Designing an antibody against an Asgard lipoate-protein ligase

The target is a lipoate-protein ligase from the Asgard group, possibly a single domain of it: MGSAELKVPDGKLVEATVKISQGKIKEIRITGDFYMHPEEQIEKLEKALIGVPVEKVNEAITKFFKKKQITLVGVRPEDFAKVILMASRK

The starting antibody Fv, with heavy (H:) and light (L:) chains each numbered sequentially and target residues left unprefixed: VH: EVQLVQSGAEVKKPGESLKISCKGSGYNFLNYFMGWVRQMPGEGLEWLGIIEPFFAKAKYSPSFQGQVTISVDKSINTAYLHWSSLKASDTAMYFCARFGRGGGSIPGGENNDPPWGQGTLVTVSS VL: EIQMTQSPSTLSASVGDRVTITCRASQSFDDVVAWYQQKPGKAPKLLIYKTSSLASGVPSRFSASGSGTEFTLTISGLQPDDFATYYCQQYDFRRWAFGQGTKVEIK

The predicted pose of the binder on its target:
């Protein structure tokens, strides 16, 4: 189980905790003081990342936010990918 | 509906152990932090700490680090505050409260009416 | 650790008054302050989140503002139900800090 946090410059804190099995995300939690609306999308993003190979996390996150009506303040989708990859190396 | 129900009042002596509980219902327990707040008699609110329940990751106020333990039992959607050895100075009202983990700076998530438990009065006296 | 200092500690007022409570942070950080109302023996009730946003079901006579290190809660046209203790809170989920409270009493 690995964990990391990222304070986005002029932005908010995002944290990820991951459990990796066979190079893939088995369990994940994304937390922080960023704003995401609808808030239920945080859980949906986590679910969408289950089973994703670590090297494909950026692609999966980009796909998740594509053409969705999600308000995101304080972080960008790339920041989720960055903190998840940081957590996966621990 | 979202509810946080705390265990009943406790009267203890110094040196005894105690574990008080906060059971969450009406929501997905694993999707929110659970926090603990102390209020000493006639005084203000003090943050003790918070737990992310999925991985059971607790974080504590520096003033309370090492003095209490925050834990969860995910199978019964319950958070705990635990003292291994009570002191008279632990006499206080203790509240649990649900907090969002990605609703931005909004306590309790987007609903912005975070449920608080009803409080547990702990009295420690010789 | 960020400390929140409220003023005044106690405020005497009459129904219909305009009252203002100030909360000052020990250092500047993100603008995330909440305000709570608490009555004796009860859990705190959220009034304001995100520094200035009214919580659900809170009367419009409550308002708040602030930035940097100084934040205010204002009650315009004080009502009998408003006699209570008020707390500000910095709520970065990692570094919470409450103000010491302001008791609003009937004059």
């Amino acid at each position: 189980m690995g964990s990391a946090e990222l304070k986005v410059p002029d932005g908010k804190l995002v944290e990820a905790t991951v459990k990796i099995s066979q190079g893939k995300i088995k369990e994940i939690r994304i937390t922080g003081d960023f704003y995401m609306h609808p808030e239920e999308q945080i859980e949906k993003l986590e679910k969408a990342l289950i089973g994703v190979p670590v090297e494909k996390v950026n692609e999966a996150i980009t796909k998740f936010f594509k053409k969705k009506q999600i308000t995101l303040v304080g972080v960008r989708p790339e920041d989720f990918a960055k903190v998840i990859l940081m957590a996966s190396r621990k | 509906e979202v509810q946080l129900v705390q265990s009943g009042a406790e009267v203890k002596k110094p040196g005894e152990s105690l574990k008080i509980s906060c059971k969450g219902s009406g929501y997905n327990f694993l999707n929110y932090f659970m926090g603990w707040v102390r209020q000493m008699p006639g005084e203000g609110l003090e943050w003790l700490g918070i737990i992310e329940p999925f991985f059971a990751k607790a974080k504590y106020s520096p003033s309370f680090q090492g003095q209490v333990t925050i834990s969860v039992d995910k199978s019964i959607n319950t958070a705990y505050l635990h003292w291994s050895s009570l002191k008279a100075s632990d006499t206080a009202m203790y509240f649990c409260a649900r907090f969002g983990r990605g609703g931005g700076s909004i306590p309790g998530g987007e609903n912005n009416d975070p449920p608080w438990g009803q409080g547990t009065l702990v009295t420690v006296s010789s | 650790e960020i400390q929140m200092t409220q003023s005044p500690s106690t405020l005497s007022a009459s129904v219909g008054d305009r009252v203002t409570i100030t909360c000052r942070a020990s250092q500047s950080f993100d603008d995330v302050v909440a305000w709570y109302q608490q009555k004796p023996g009860k859990a705190p009730k959220l009034l304001i989140y995100k520094t200035s946003s009214l919580a659900s079901g809170v009367p419009s006579r409550f308002s708040a503002s602030g930035s940097g290190t100084e934040f205010t809660l204002t009650i315009s046209g004080l009502q009998p139900d408003d006699f209570a203790t008020y707390y500000c809170q910095q709520y970065d989920f990692r570094r919470w800090a409450f103000g010491q409270g302001t008791k609003v009493e009937i004059k």

Every structure and binding outcome here is a computer prediction, with nothing measured in the lab.

What does the replacement H:Y32V do in CDR-H1?

Result: The candidate ranks worse than the starting design, which remains the parent sequence. The tyrosine only grazes target E39, yet with valine the model cannot place the antibody confidently. So little contact does not explain the loss, though the ring may help support the neighboring loops.

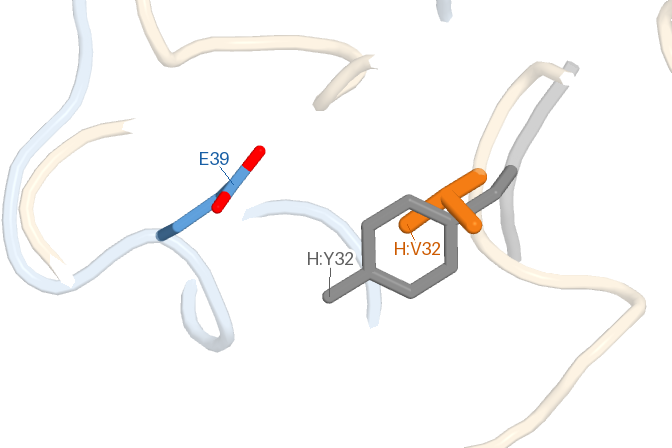
H:Y32V near target E39, with the old side chain in gray, the new one in orange and target residues in blue. Here and below, any dashes link polar atoms that lie close in one sampled model; some don't hold up in repeat predictions, and the text doesn't count them.

How does H:G109D + L:F93I fare, with a replacement in each CDR3?

Result: It comes out behind in the prediction, with no reliable pose, and is dropped. In the parent, H:G109 brushes E39, while L:F93 rests against L13, T31, G32 and D33. An aspartate near E39 could be repelled, and isoleucine may fit poorly where a flat ring lay. Either could be responsible.

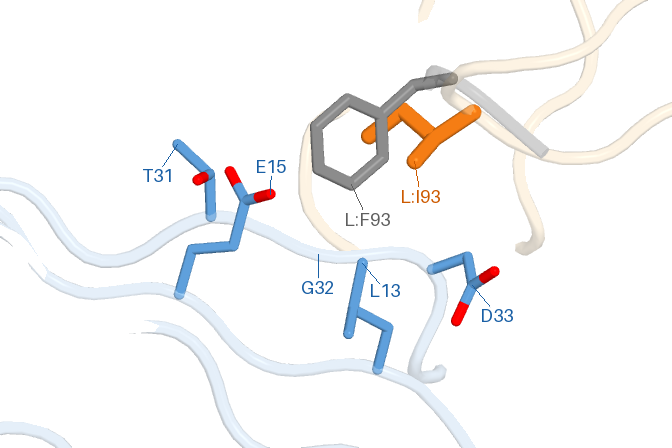
L:F93I with target L13, E15, T31, G32 and D33.

What happens when H:G102L adds a side chain to CDR-H3?

Result: This candidate is predicted to bind far better and becomes the parent sequence. The glycine offered a backbone hydrogen bond to M36, whereas leucine packs against T31, F34, E39 and I42, between a target strand and helix. H:F55 also gains contact with V18, although H:G104 loses its backbone bond to F34. Covering the hydrophobic side chains of F34 and I42 probably outweighs the lost bonds.

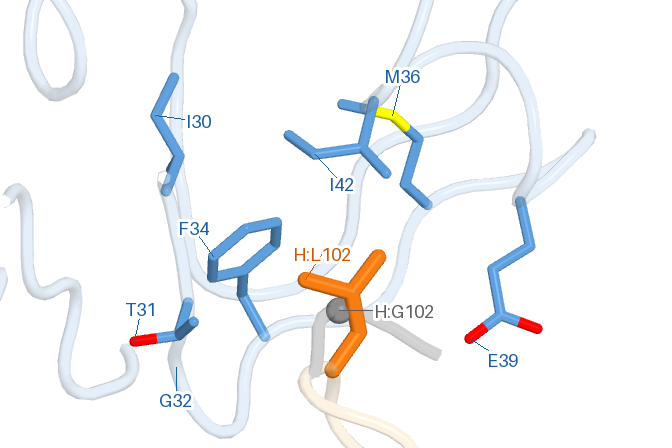
H:G102L among target T31, F34, M36, E39 and I42.

And H:G100S, two positions earlier in the same loop?

Result: It scores above the parent and is carried forward. Glycine made no lasting target contact here, but serine hydrogen bonds to E39 on the helix. The backbone bond to F34 shifts from H:G103 to H:G104, H:E110 gains a hydrogen bond to H37, and H:E52 packs against R29. A small hydroxyl donor suits a carboxylate, and it may also help settle the loop.

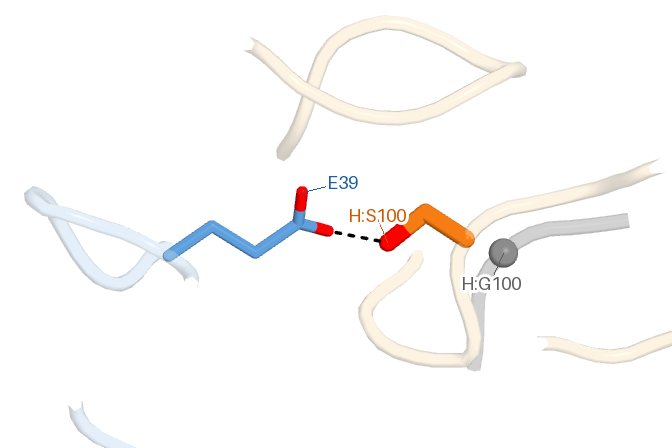
H:G100S beside target E39.

What comes of H:N111H + L:R94K, in CDR-H3 and CDR-L3?

Result: The candidate ranks about level, so the parent stays. Histidine hydrogen bonds to E40, where asparagine had no stable partner. Lysine trades the arginine's packing on L13 for salt bridges to E5 and E15. These polar contacts bring no net gain, perhaps because water competes well for such groups.

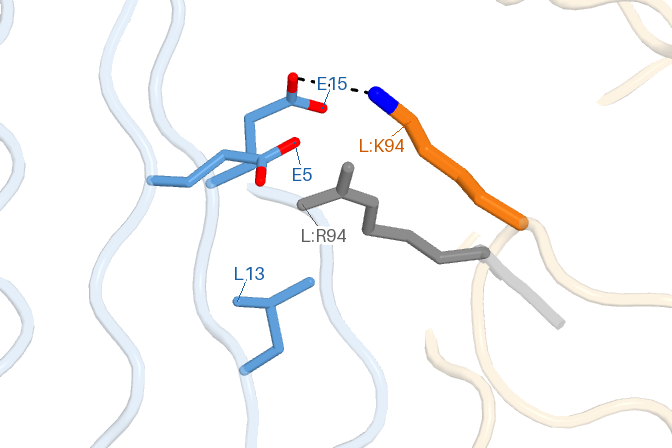
L:R94K with target E5, L13 and E15.

What about removing that positive charge with L:R94Q?

Result: The prediction is again essentially unchanged, and the replacement is not kept. Glutamine gives up the packing on L13 and only skims E15, while L:D31 loses a salt bridge to K12. This position appears to need neither its charge nor its contact with L13.

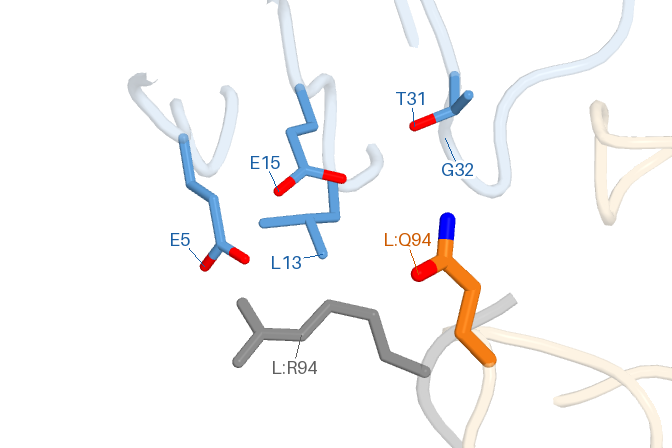
L:R94Q with target E5, L13 and E15.

How does H:K57R, an exchange of basic residues in CDR-H2, turn out?

Result: It ranks far worse and is discarded. The lysine hydrogen bonds to S3 and T17, packs against T17 and forms a salt bridge with E15, all on the target's strands. Arginine makes only glancing contact with S3 and T17, and H:E52 loses its hold on R29. The site seems to fit lysine's compact amino group much better than a broad guanidinium, despite the identical charge.

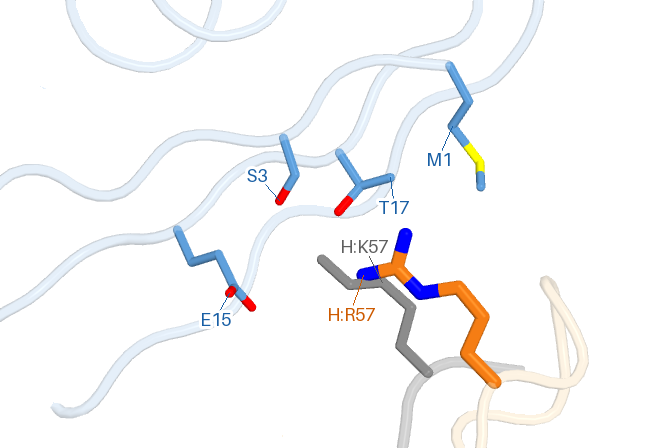
H:K57R with target S3, E15 and T17.

Where does H:E52Y + H:G109R land?

Result: Far behind the parent in the prediction, so neither replacement is kept. H:E52 packs against R29 and pairs with its charge, while tyrosine hardly reaches R29 or T31. Arginine at H:109 gains a salt bridge to E39, but H:F55 comes away from E27 and I28. Disruption around CDR-H2 is a plausible cause, though the loop may also need the flexibility of H:G109.

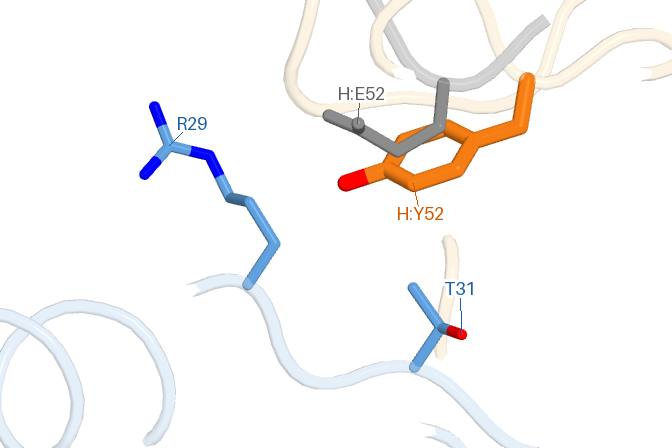
H:E52Y with target R29 and T31.

What does H:S100E do at the position facing E39?

Result: The candidate scores below the parent, and serine stays. The hydrogen bond to E39 gives way to a close approach between negative charges. H:E52 also loses its contacts with R29, and the backbone bond to F34 moves back to H:G103. Together with the glycine comparison, this suggests that E39 favors a neutral donor here and repels an acid.

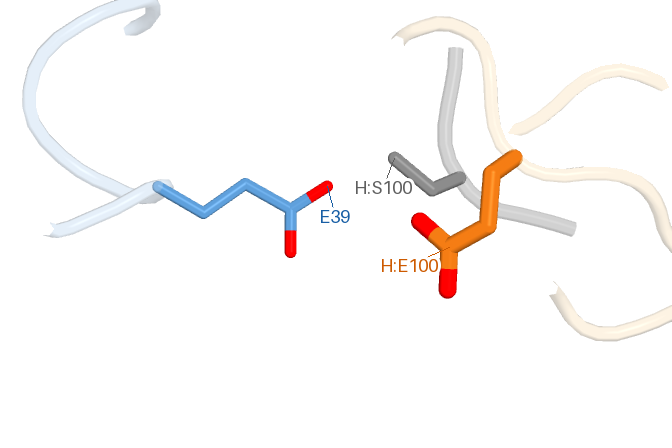
H:S100E beside target E39.

How does the model treat H:R101E + L:R94S?

Result: The pair is predicted to bind far worse, with no confident placement, and is dropped. In the parent, H:R101 forms a salt bridge with E46, lies against T31 and hydrogen bonds to the backbone of I30, while its own backbone bonds to G32. L:R94 packs on L13. Since L:94 tolerates glutamine, reversing the charge next to E46 is the likelier cause, although this candidate does not isolate it.

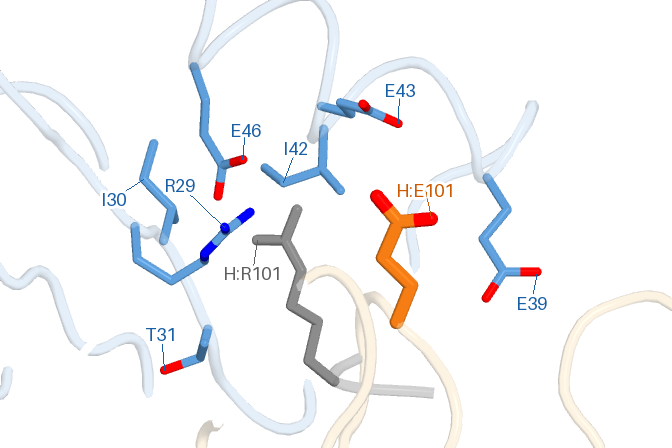
H:R101E with target R29, I30, T31 and E46.

What follows from trimming a CDR-H1 ring with H:F33A?

Result: It ranks far below the parent, which is retained. Phenylalanine packs against T31, and alanine keeps no consistent contact with the target. H:E110 also loses its hydrogen bond to H37 and its packing on H37 and E39. That wider effect suggests the ring both covers T31 and props CDR-H3 in position.

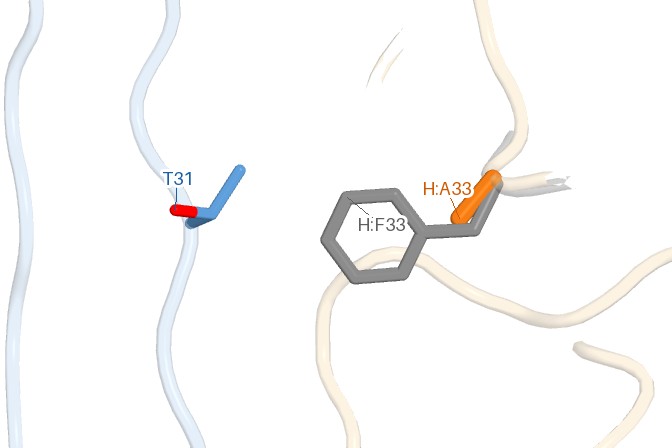
H:F33A next to target T31.

How does the light-chain combination L:V32L + L:F93H compare?

Result: It comes out ahead in the prediction and becomes the parent sequence. In CDR-L1, the longer leucine reaches D33, which valine did not reliably touch, and L:D30 now packs against K12. In CDR-L3, histidine keeps the phenylalanine's contact with L13, gives up those with E15 and G32, and adds a hydrogen bond to D33 through its backbone. A closer fit around D33 may explain the gain, but the credit belongs to the pair.

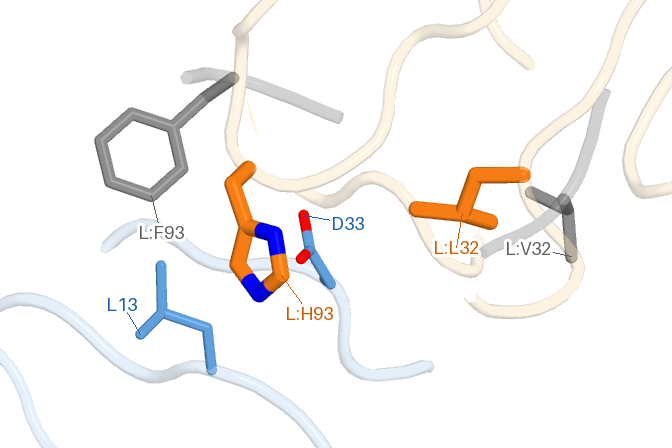
L:F93H and L:V32L with target L13 and D33, the old binder laid onto the new pose.

What is the effect of H:F55L, from aromatic to aliphatic in CDR-H2?

Result: The candidate is predicted to bind worse and is set aside. Phenylalanine spreads across M1, T17, V18, E27, I28 and R29, but leucine retains only T17 and R29. Nearby H:K57 also loses its bonds to S3, E15 and T17. Hydrophobicity alone seems insufficient on this stretch of sheet, which a broad ring covers more fully.

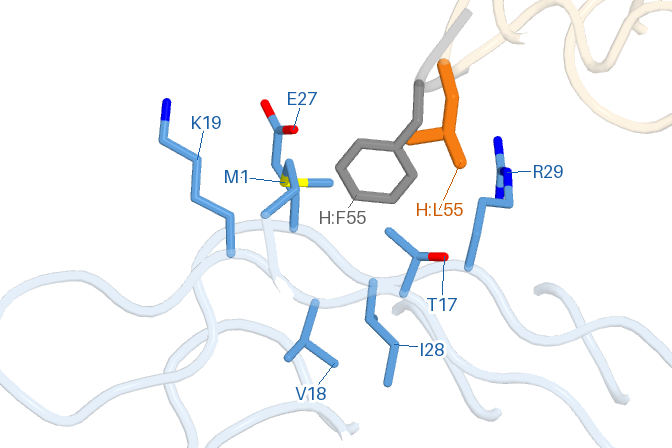
H:F55L over target M1, T17, V18, E27, I28 and R29.

And the neighboring ring, with H:F54D?

Result: This one ranks worse, so phenylalanine stays. The ring lies against both E27 and R29. Aspartate keeps contact with R29 and adds a salt bridge to it, and H:L30 and H:N31 gain hydrogen bonds to R29 too. However, the new acid sits close to E27, and that repulsion, along with the lost ring packing, probably costs more than the new bonds return.

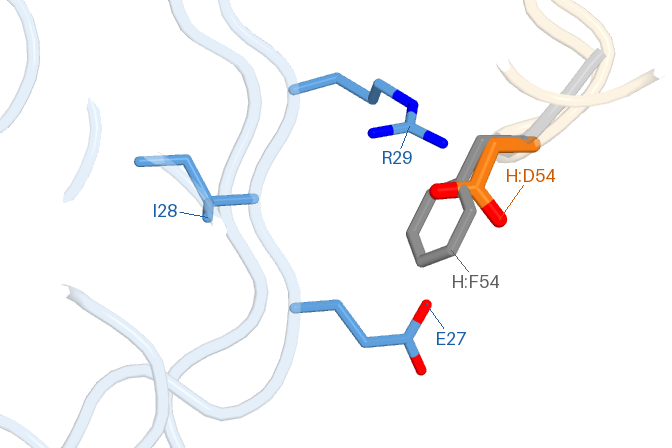
H:F54D with target E27 and R29.

What does H:F55H + H:G104E produce?

Result: It scores far below the parent and is not kept. Histidine holds M1, T17 and R29 but loses V18, E27 and I28, echoing the reduced coverage with leucine. In CDR-H3, glutamate packs on K12, D33, F34 and Y35 and forms a salt bridge with K12, but the glycine's backbone bonds to D33 and F34 disappear. L:D31 also loses its salt bridge to K12, so the new pairing may simply displace an existing one. Both replacements could contribute.

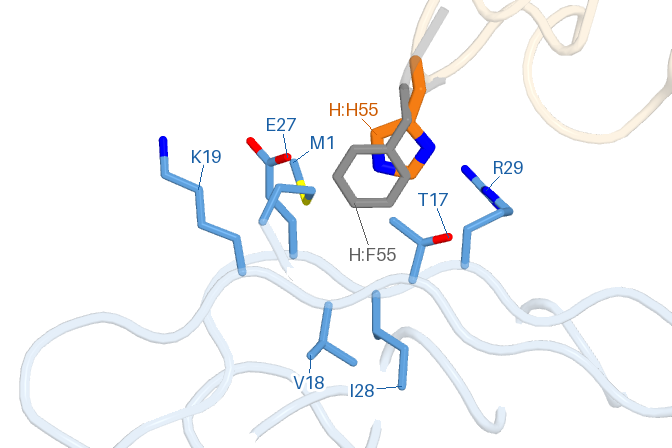
H:F55H over target M1, T17, V18, E27, I28 and R29.

What happens if H:L102G restores the starting residue in the current parent?

Result: The candidate falls far behind in the prediction, and leucine stays. Its packing against F34 and I42 dwindles to faint contact with G32, F34 and I42, and a new hydrogen bond from H:N28 to E43 does not compensate. Seeing a large effect in both directions supports the reading that this hydrophobic contact is central.

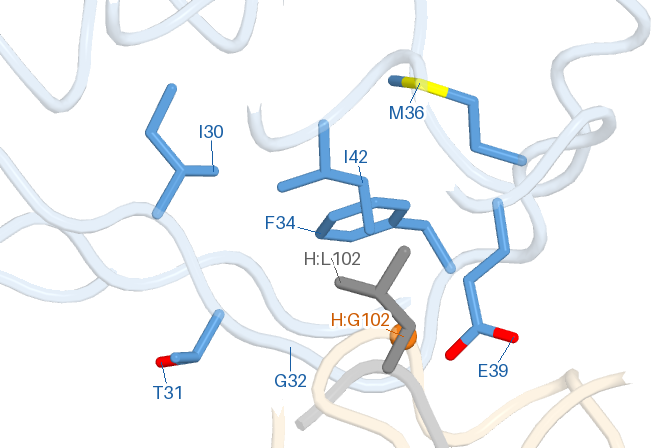
H:L102G with target G32, F34 and I42.

The best design overall carries H:G100S + H:G102L + L:V32L + L:F93H. It ranks far better than the start, and its predicted interface is confident.

Its sequence is: VH: EVQLVQSGAEVKKPGESLKISCKGSGYNFLNYFMGWVRQMPGEGLEWLGIIEPFFAKAKYSPSFQGQVTISVDKSINTAYLHWSSLKASDTAMYFCARFSRLGGSIPGGENNDPPWGQGTLVTVSS VL: EIQMTQSPSTLSASVGDRVTITCRASQSFDDLVAWYQQKPGKAPKLLIYKTSSLASGVPSRFSASGSGTEFTLTISGLQPDDFATYYCQQYDHRRWAFGQGTKVEIK

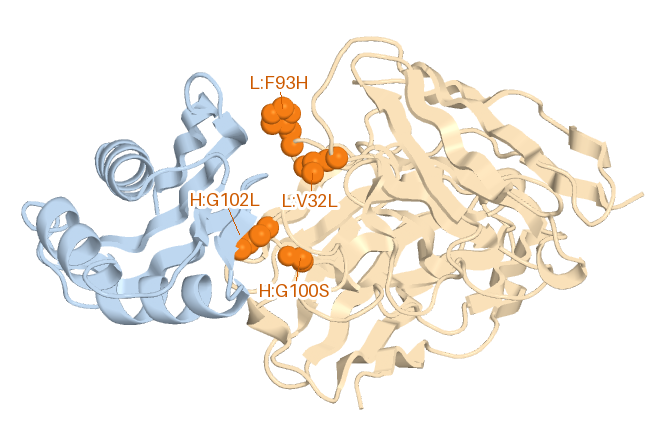
The whole final complex, with the target in pale blue, the binder in pale orange and side chains that differ from the start as orange spheres.

For this target, the predictions favor a CDR-H3 with a hydrophobic leucine at H:102 against F34 and I42, and a small hydrogen bond donor at H:100 facing E39. They also support keeping arginine at H:101 for E46 and glycine at H:104 for backbone bonding, although those were changed only alongside other positions.

On the target's strands, the predictions favor phenylalanine at H:33 over T31 and at H:54 and H:55 around E27 and R29, with lysine specifically at H:57 for S3, E15 and T17. H:E52 beside R29 and H:Y32 also look worth preserving. In the light chain, leucine at L:32 and histidine at L:93 work together around D33 and L13, while L:94 tolerates lysine or glutamine.

The things to avoid are shrinking the aromatic side chains, emptying H:102 and placing acids against E27, E39 or E46. An added salt bridge is a poor guide on its own, since several candidates gain one without ranking any better.